Side-chain swaps in an antibody against a glutaredoxin domain-containing protein

Target, a glutaredoxin domain-containing protein from Planctomycetota: MNPTGELLVFTQETCPKCDEAKKKLKAAGMEYKEIRVDTIEGRAEFALHISSINTTPAFYYNGAEYRKVEDVLKQRGK

Starting antibody, with VH and VL each numbered sequentially: VH: QVQLVQSGAEVKKPGSSVKVSCKASGGISSLLAVSWVRQAPGQGLEWMGGIFLINGKTNYAQKFQGRVTITADESSAYMELSSLRSEDTAVYYCATEDEEYDGPAFAYWGQGTLVTVSS VL: DIQMTQSPSTLSASVGDRVTITCRASQNFGSILAWYQQKPGKAPNLLIYKASNLATGVPSRFSGSGSGTEFTLTISSLQPDDLATYYCQQGLFIFTFGQGTKVEVK

Structure prediction before any mutation:
Amino acid sequence: MNPTGELLVFTQETCPKCDEAKKKLKAAGMEYKEIRVDTIEGRAEFALHISSINTTPAFYYNGAEYRKVEDVLKQRGK
Amino acid sequence: QVQLVQSGAEVKKPGSSVKVSCKASGGISSLLAVSWVRQAPGQGLEWMGGIFLINGKTNYAQKFQGRVTITADESSAYMELSSLRSEDTAVYYCATEDEEYDGPAFAYWGQGTLVTVSS
Amino acid sequence: DIQMTQSPSTLSASVGDRVTITCRASQNFGSILAWYQQKPGKAPNLLIYKASNLATGVPSRFSGSGSGTEFTLTISSLQPDDLATYYCQQGLFIFTFGQGTKVEVK
Repeated sequence: MNPTGELLVFTQETCPKCDEAKKKLKAAGMEYKEIRVDTIEGRAEFALHISSINTTPAFYYNGAEYRKVEDVLKQRGK
Repeated sequence: QVQLVQSGAEVKKPGSSVKVSCKASGGISSLLAVSWVRQAPGQGLEWMGGIFLINGKTNYAQKFQGRVTITADESSAYMELSSLRSEDTAVYYCATEDEEYDGPAFAYWGQGTLVTVSS
Repeated sequence: DIQMTQSPSTLSASVGDRVTITCRASQNFGSILAWYQQKPGKAPNLLIYKASNLATGVPSRFSGSGSGTEFTLTISSLQPDDLATYYCQQGLFIFTFGQGTKVEVK
């Protein structure tokens, strides 16, 4: 059903769009690992996966980066 | 407490390259990240790029993409700027974060390295 | 890259005055913003991190506030030692400084 990859969700402490995205993922039953970019370790992990996005939320799933949670959810449905 | 010590001032001709070094009191590998910031005479601060020492990943400001290369070894971080022009005359700083401060903030700065580009 | 605009560019004030400097971001980065003080011939010093937290050793007359796209640095009672240029800085892993605010004695 889901690919073997882990969904990474990059967030900040004060981020209404991050909160909305997490709500949508939860409602859809999609598991994810939250990585906070407030920390330097989180920013280092962001830099390993994300090359063209410089805002939060950002998503990494099955080798691809996404800006919108809706696009991630479309990948699950495929 | 971190002390950053940079290499000395340089005079360069247009079209050449410069490589500035930055050494940390506890060794550069003990830091989590190093950034490079420049300041042209009478001008403001300009972030050029940085390296995350925990994984070697680099990030560059768009203005400098393609001309700047940031590297590190066990003792030092380096910033190399190529195709120098007179507009690149500036003081170049290395800076690092303190992991006890949430968010990206440059808590420690090197003394600066003046690079003068003149024909 | 995110653009940061500071206002004013130059500010004249007397010792004892309340000074406010504003920094506006082109995009919302939440509260990840820092303020720096720089005196001529010296490297910048960190004053404020994460919009409102004082760095170690910074006098309590300095305060920061704001979120989203608009942030302020306030000096409650300007002292002679506070005459400097001030910069804001924001970003996740791509960082942008404001153009600076020079504080001068009136």

All structures here are computed, so every effect on binding is a prediction rather than a measurement.

1. With tyrosine in place of VL Phe29, predicted binding is unchanged. Phenylalanine rests against target Thr55, whereas tyrosine only grazes target Gln12 and Asn54, so the added hydroxyl seems to offer no net gain. The starting design remains the baseline, which only an improved variant replaces.

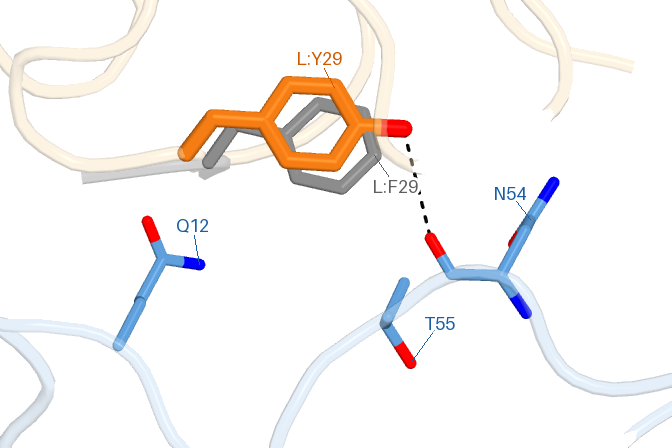
Tyrosine in place of VL Phe29 near target Gln12, Asn54 and Thr55, with the old side chain gray, the new one orange and the target blue. Only one of the repeated predictions is pictured each time, with dashes for its possible hydrogen bonds; the text counts only contacts that most of the models share.

2. Aspartate in place of VH Phe52, with histidine in place of VL Leu92, is predicted to diminish binding greatly. In the baseline, Phe52 covers target Ile40, Arg43, Ala44 and Ala47, and Leu92 meets target Val37. The variant cannot be placed reliably on the target. Polar groups probably suit these largely nonpolar surfaces badly, though either swap could be responsible.

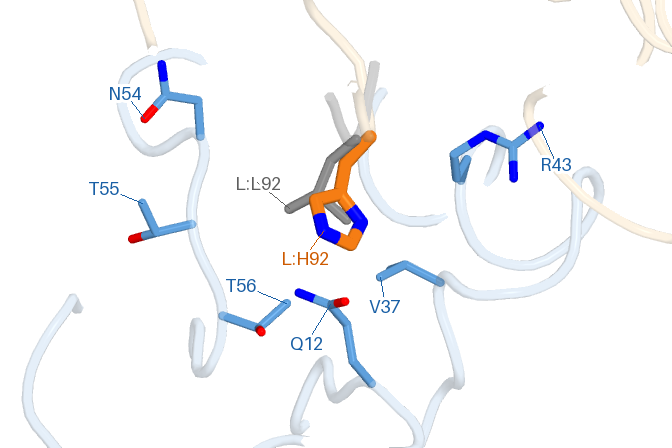
Histidine in place of VL Leu92, overlaid on the baseline pose near target Val37, Arg43 and Thr55.

3. Tyrosine in place of VL Phe29 and alanine in place of VL Ile32 leave predicted binding unchanged. This time Tyr29 keeps the contact with target Thr55, and its backbone hydrogen-bonds to target Gln12. Ile32 only skims target Gln12 and Asp38, so shortening it may cost little here.

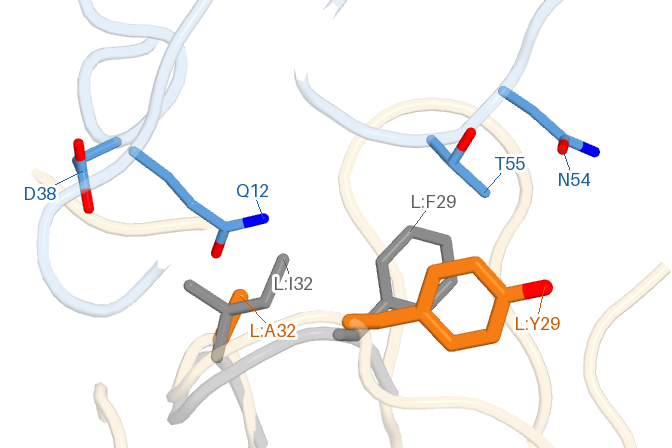
Tyrosine and alanine in place of VL Phe29 and Ile32, with target Gln12, Asp38, Asn54 and Thr55.

4. Aspartate in place of VH Asn55, with lysine in place of VH Gly103, gives a far poorer predicted binder. Asn55 donates a hydrogen bond to the backbone of target Ala44 and touches target Leu48, while Gly103 bonds backbone to backbone with target Asp38. No dependable pose emerges for the variant. Aspartate lacks the amide donor and lysine may crowd the loop, but the effects cannot be separated.

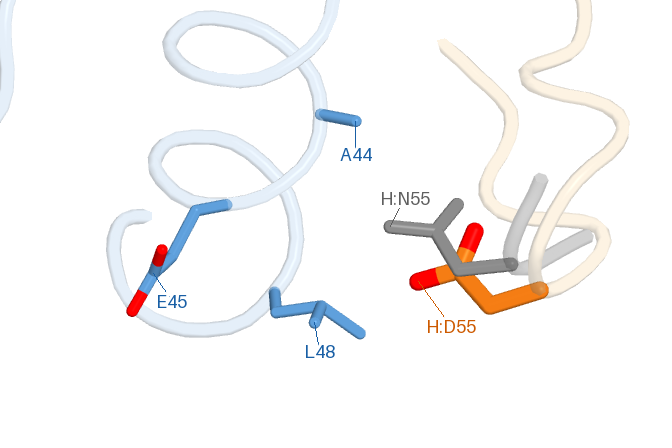
Aspartate in place of VH Asn55, overlaid on the baseline pose near target Ala44, Glu45 and Leu48.

5. Tyrosine in place of VL Phe29, with glutamine in place of VL Phe93, is predicted to boost binding. Glutamine retains the old ring's contact with target Phe46, reaches target Ala47 and hydrogen-bonds to the backbone of target Ile50. Tyr29 lies against target Asn54 and Thr55 and bonds through its backbone to target Gln12. Since tyrosine alone is neutral, the glutamine amide probably matters, by itself or in combination. This variant becomes the baseline.

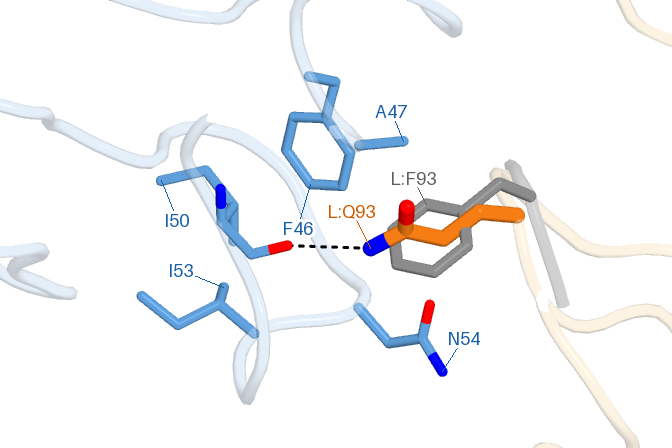
Glutamine in place of VL Phe93, with target Phe46, Ala47 and Ile50.

6. Leucine in place of VL Gly30 and valine in place of VL Leu92 are together expected to hurt badly. Leu30 presses on target Gln12, which glycine hardly reaches. Val92 keeps target Val37 and Phe46 and gains Arg43, but loses Thr55. Elsewhere, VL Lys50 loses a salt bridge to target Asp38, and VH Glu97 leaves target Ile40. The new contacts may come at the expense of the overall fit.

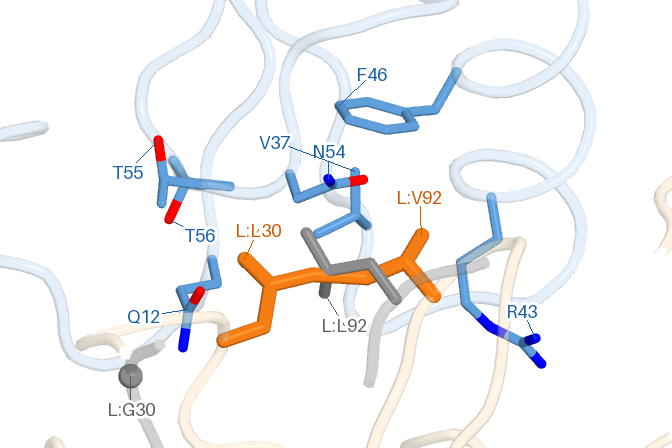
Leucine and valine in place of VL Gly30 and Leu92, with target Gln12, Val37, Arg43, Phe46 and Thr55.

7. With tyrosine in place of VH Phe52, predicted binding is improved. Both rings cover target Ile40, Arg43, Ala44 and Ala47, so the local contacts do not explain the gain. A new hydrogen bond from the VH Gly103 backbone to target Arg43 suggests a small shift in seating. Tyr52 joins the baseline.

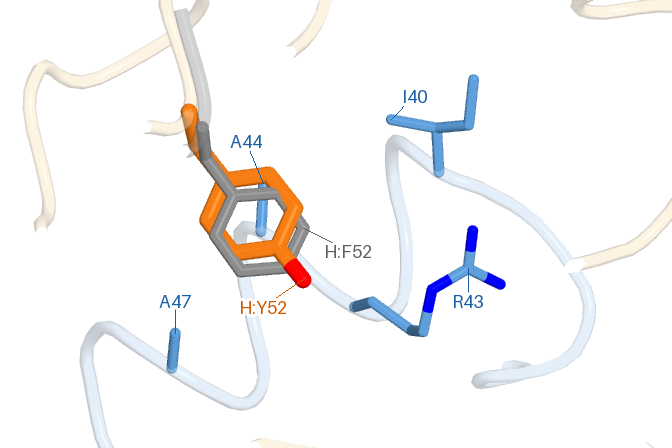
Tyrosine in place of VH Phe52, with target Ile40, Arg43, Ala44 and Ala47.

8. Tyrosine in place of VH Glu99 is predicted to diminish binding sharply. The swap removes a negative charge near target Glu41 and adds contact with target Ile40, both seemingly favorable, although VL Lys50 stops leaning on target Glu13. The contacts leave the size of the loss unexplained; perhaps the ring is too bulky here.

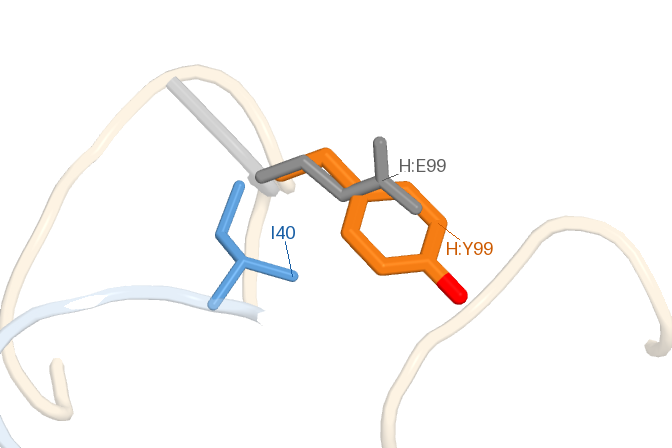
Tyrosine in place of VH Glu99 beside target Ile40, with the baseline overlaid on the variant's pose.

9. Proline in place of VH Glu99, with asparagine in place of VL Gly30, makes a better predicted binder. Like tyrosine, proline removes the charge near target Glu41 and meets target Ile40, but it is compact and may stiffen the loop. Asn30 hydrogen-bonds to target Gln12 and Thr56 and touches target Cys15, where glycine offers almost nothing. VL Leu92 and Gln93 also engage target Arg43. Neither swap can claim the gain alone, and both enter the baseline.

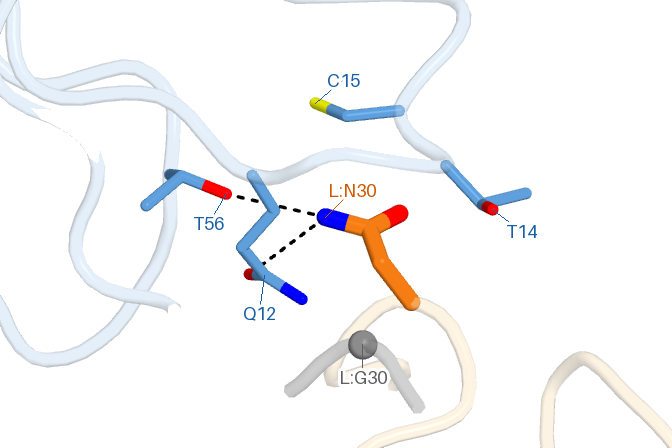
Asparagine in place of VL Gly30, with target Gln12, Thr14, Cys15 and Thr56.

10. With alanine in place of VL Ile32 and glutamine in place of VL Ala55, predicted binding is greatly reduced. Ile32 now sits against target Gln12, which alanine scarcely reaches, and the VL Asn30 backbone loses its bond to that residue. VL position 55 has no lasting target contact in either form. Ile32 may matter more now than in variant 3, before Asn30 was present.

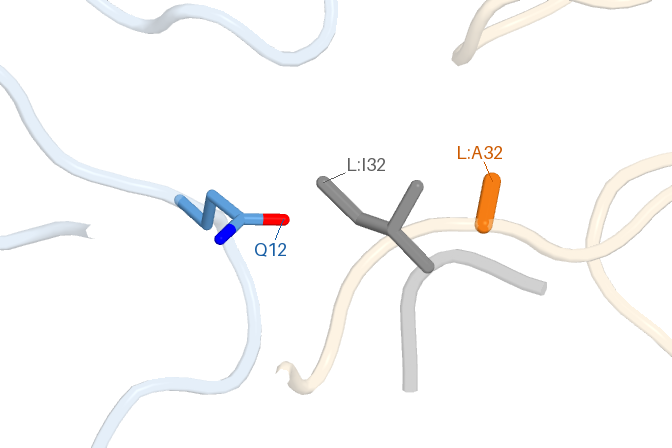
Alanine in place of VL Ile32, beside target Gln12.

11. Glutamine in place of VL Ala55, on its own, leaves predicted binding unchanged. The position stays clear of the target, which points to Ala32, alone or in combination, as the cause of the preceding loss. Yet VL Ile32 and the Asn30 backbone lose contact with target Gln12 here too, so those contacts cannot be the whole explanation.

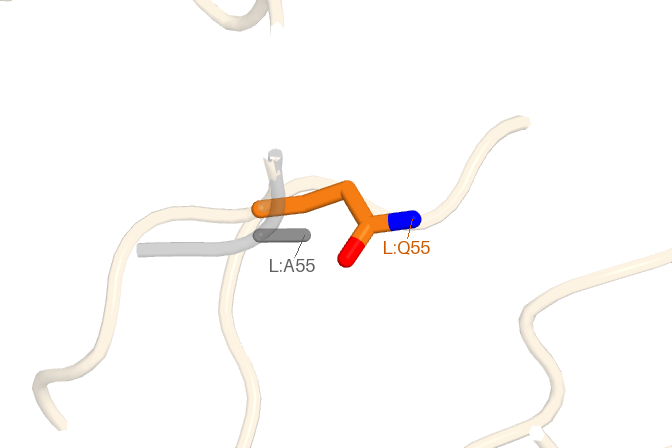
Glutamine in place of VL Ala55, with no target residue close enough to draw.

12. Leucine in place of VH Tyr101 and threonine in place of VH Asp102 have no net effect on predicted binding. Neither residue at 101 holds a contact with the target. Threonine removes a negative charge near target Glu13 and Asp38, but contact with Asp38 fades and VL Lys50 loses its salt bridge there. These effects may cancel.

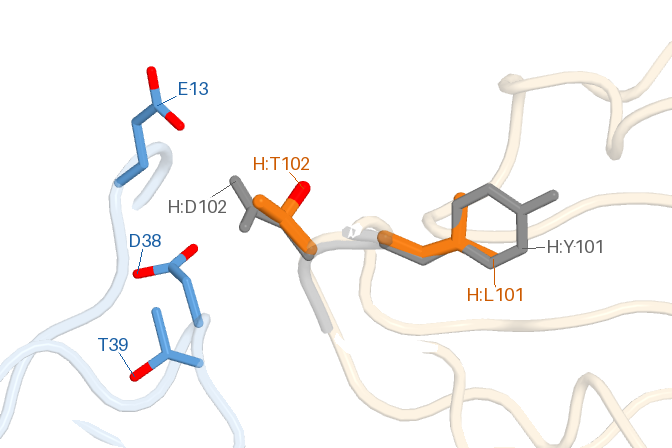
Leucine and threonine in place of VH Tyr101 and Asp102, with target Glu13, Asp38 and Thr39.

13. Serine in place of VH Gly103, with alanine in place of VL Ile32, is expected to hurt. Serine loses glycine's backbone bond to target Asp38, alanine falls short of target Gln12, and VH Ile54 leaves target Ala44. Because Ala32 is already suspect, serine's share is uncertain.

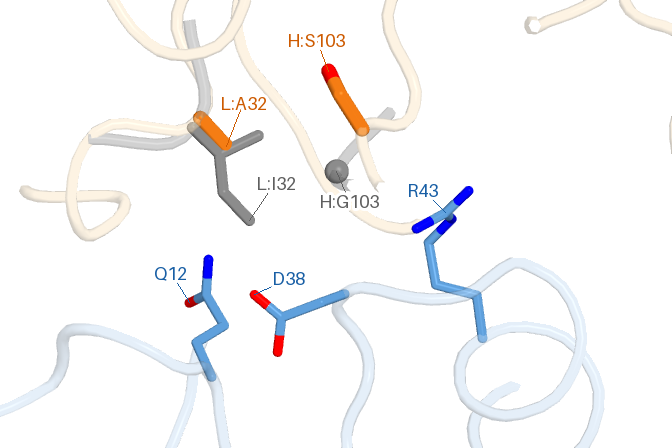
Serine and alanine in place of VH Gly103 and VL Ile32, with target Gln12, Asp38 and Arg43.

14. With arginine in place of VH Ser29 and threonine in place of VH Asp102, predicted binding is unchanged. Arginine, like serine, finds no steady partner on the target. Thr102 keeps contact with target Asp38 without the repulsion, but the VL Lys50 salt bridge to Asp38 again disappears.

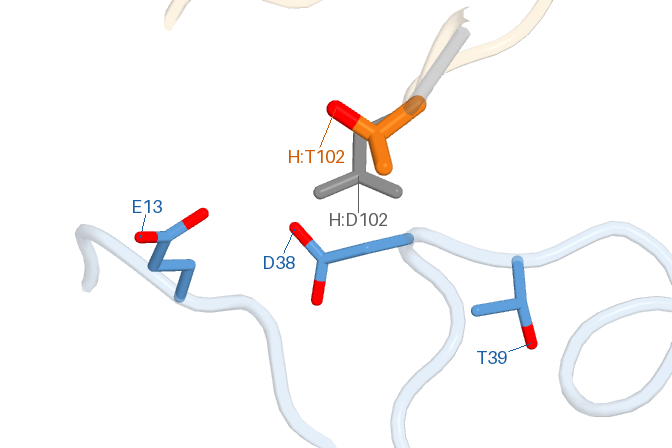
Threonine in place of VH Asp102, with target Glu13, Asp38 and Thr39.

15. Phenylalanine in place of VH Tyr52, with valine in place of VL Ile94, gives a poorer predicted binder. The ring keeps the same target neighbors, while valine loses a faint contact with target Asn54. The result agrees with the preference for tyrosine in variant 7, although valine may contribute.

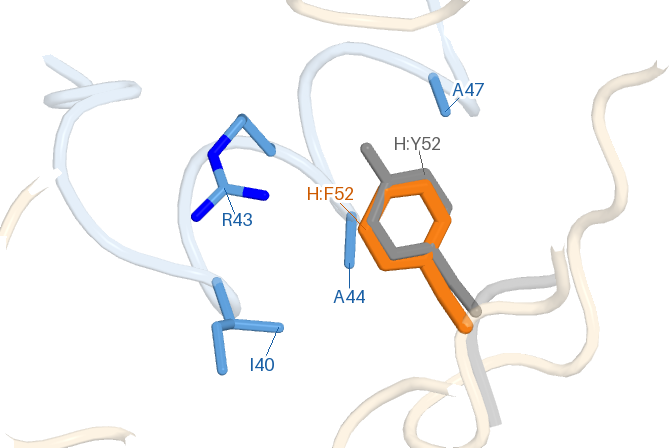
Phenylalanine in place of VH Tyr52, with target Ile40, Arg43, Ala44 and Ala47.

16. Threonine in place of VH Asp102, alone, leaves predicted binding where it was. The charge near target Glu13 and Asp38 is gone, and contact with Asp38 weakens. Since all the Thr102 variants are neutral, this repulsion probably costs little.

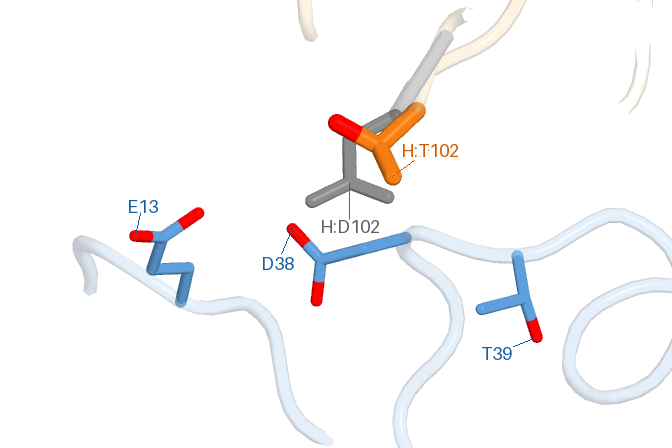
Threonine in place of VH Asp102, near target Glu13, Asp38 and Thr39.

17. Phenylalanine in place of VL Tyr29 and glycine in place of VL Asn30 are predicted to diminish binding greatly. Phe29 keeps target Thr55 and the backbone bond to Gln12 but loses Asn54. Gly30 gives up the hydrogen bonds to target Gln12 and Thr56 and the contact with Cys15. Losing asparagine's network is the likelier cause, though the swaps are not separated.

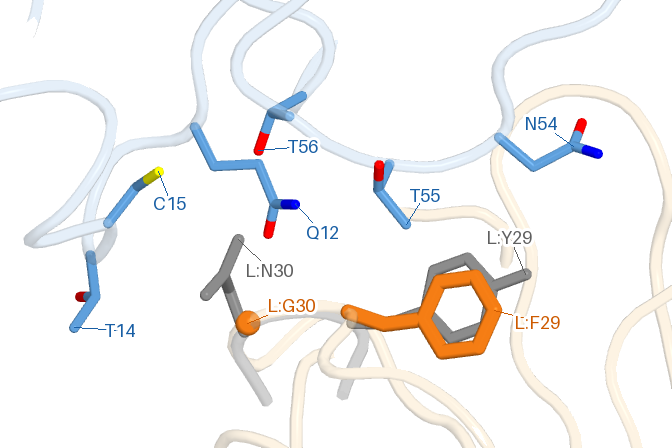
Phenylalanine and glycine in place of VL Tyr29 and Asn30, with target Gln12, Cys15, Asn54, Thr55 and Thr56.

18. With isoleucine in place of VH Ala33 and tyrosine in place of VH Gly103, predicted binding is reduced. Isoleucine makes fuller contact with target Ile40, and Tyr103 preserves the backbone bond to target Asp38, but VH Ile54 loses target Ala44. Added bulk at either position may unsettle the fit.

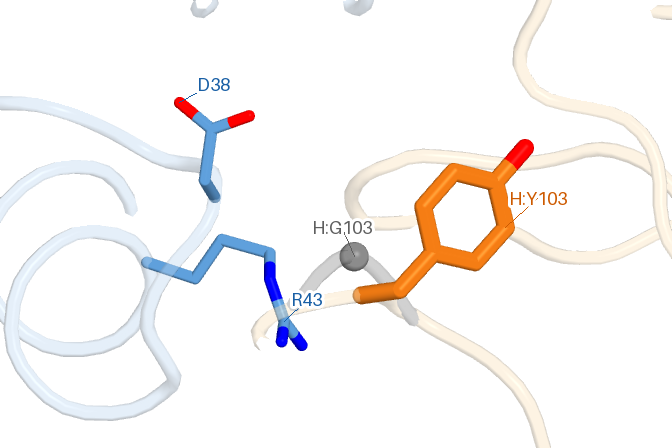
Tyrosine in place of VH Gly103, with target Asp38 and Arg43.

The best design is variant 9, which carries VH Tyr52 and Pro99 and VL Tyr29, Asn30 and Gln93. It is a far better predicted binder than the start, with a confidently modeled interface.

Final sequence: VH: QVQLVQSGAEVKKPGSSVKVSCKASGGISSLLAVSWVRQAPGQGLEWMGGIYLINGKTNYAQKFQGRVTITADESSAYMELSSLRSEDTAVYYCATEDPEYDGPAFAYWGQGTLVTVSS VL: DIQMTQSPSTLSASVGDRVTITCRASQNYNSILAWYQQKPGKAPNLLIYKASNLATGVPSRFSGSGSGTEFTLTISSLQPDDLATYYCQQGLQIFTFGQGTKVEVK

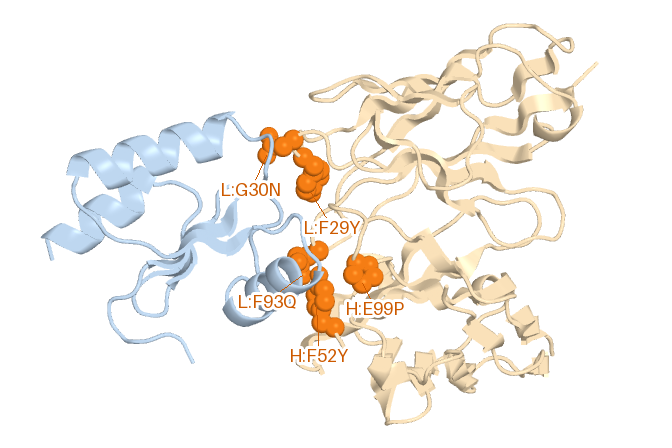
The final complex, with the target pale blue, the antibody pale orange and the changed side chains as orange spheres.

On the target helix from Ile40 to Leu48, the predictions favor an aromatic ring at VH 52, preferably tyrosine. Nonpolar VH Leu32, Ile54 and Pro99 surround target Ile40, VH Glu97 pairs with target Arg43, and VL Leu92 spans target Val37, Phe46 and Thr55. The amides of VH Asn55 and VL Gln93 bond to the helix backbone.

At the target loops, the favored design offers VL Tyr29, Asn30 and Ile32 around target Gln12, VL Lys50 opposite target Glu13 and Asp38, and VH Gly103 against the Asp38 backbone.

The predictions argue against tyrosine at VH 99. From paired swaps, and so less firmly, they also disfavor aspartate at VH 52 or 55, any enlargement of VH Gly103, leucine or glycine at VL 30, shortening VL Ile32 once Asn30 is present, and replacing VL Leu92. Removing a like charge or adding a contact does not by itself ensure better predicted binding.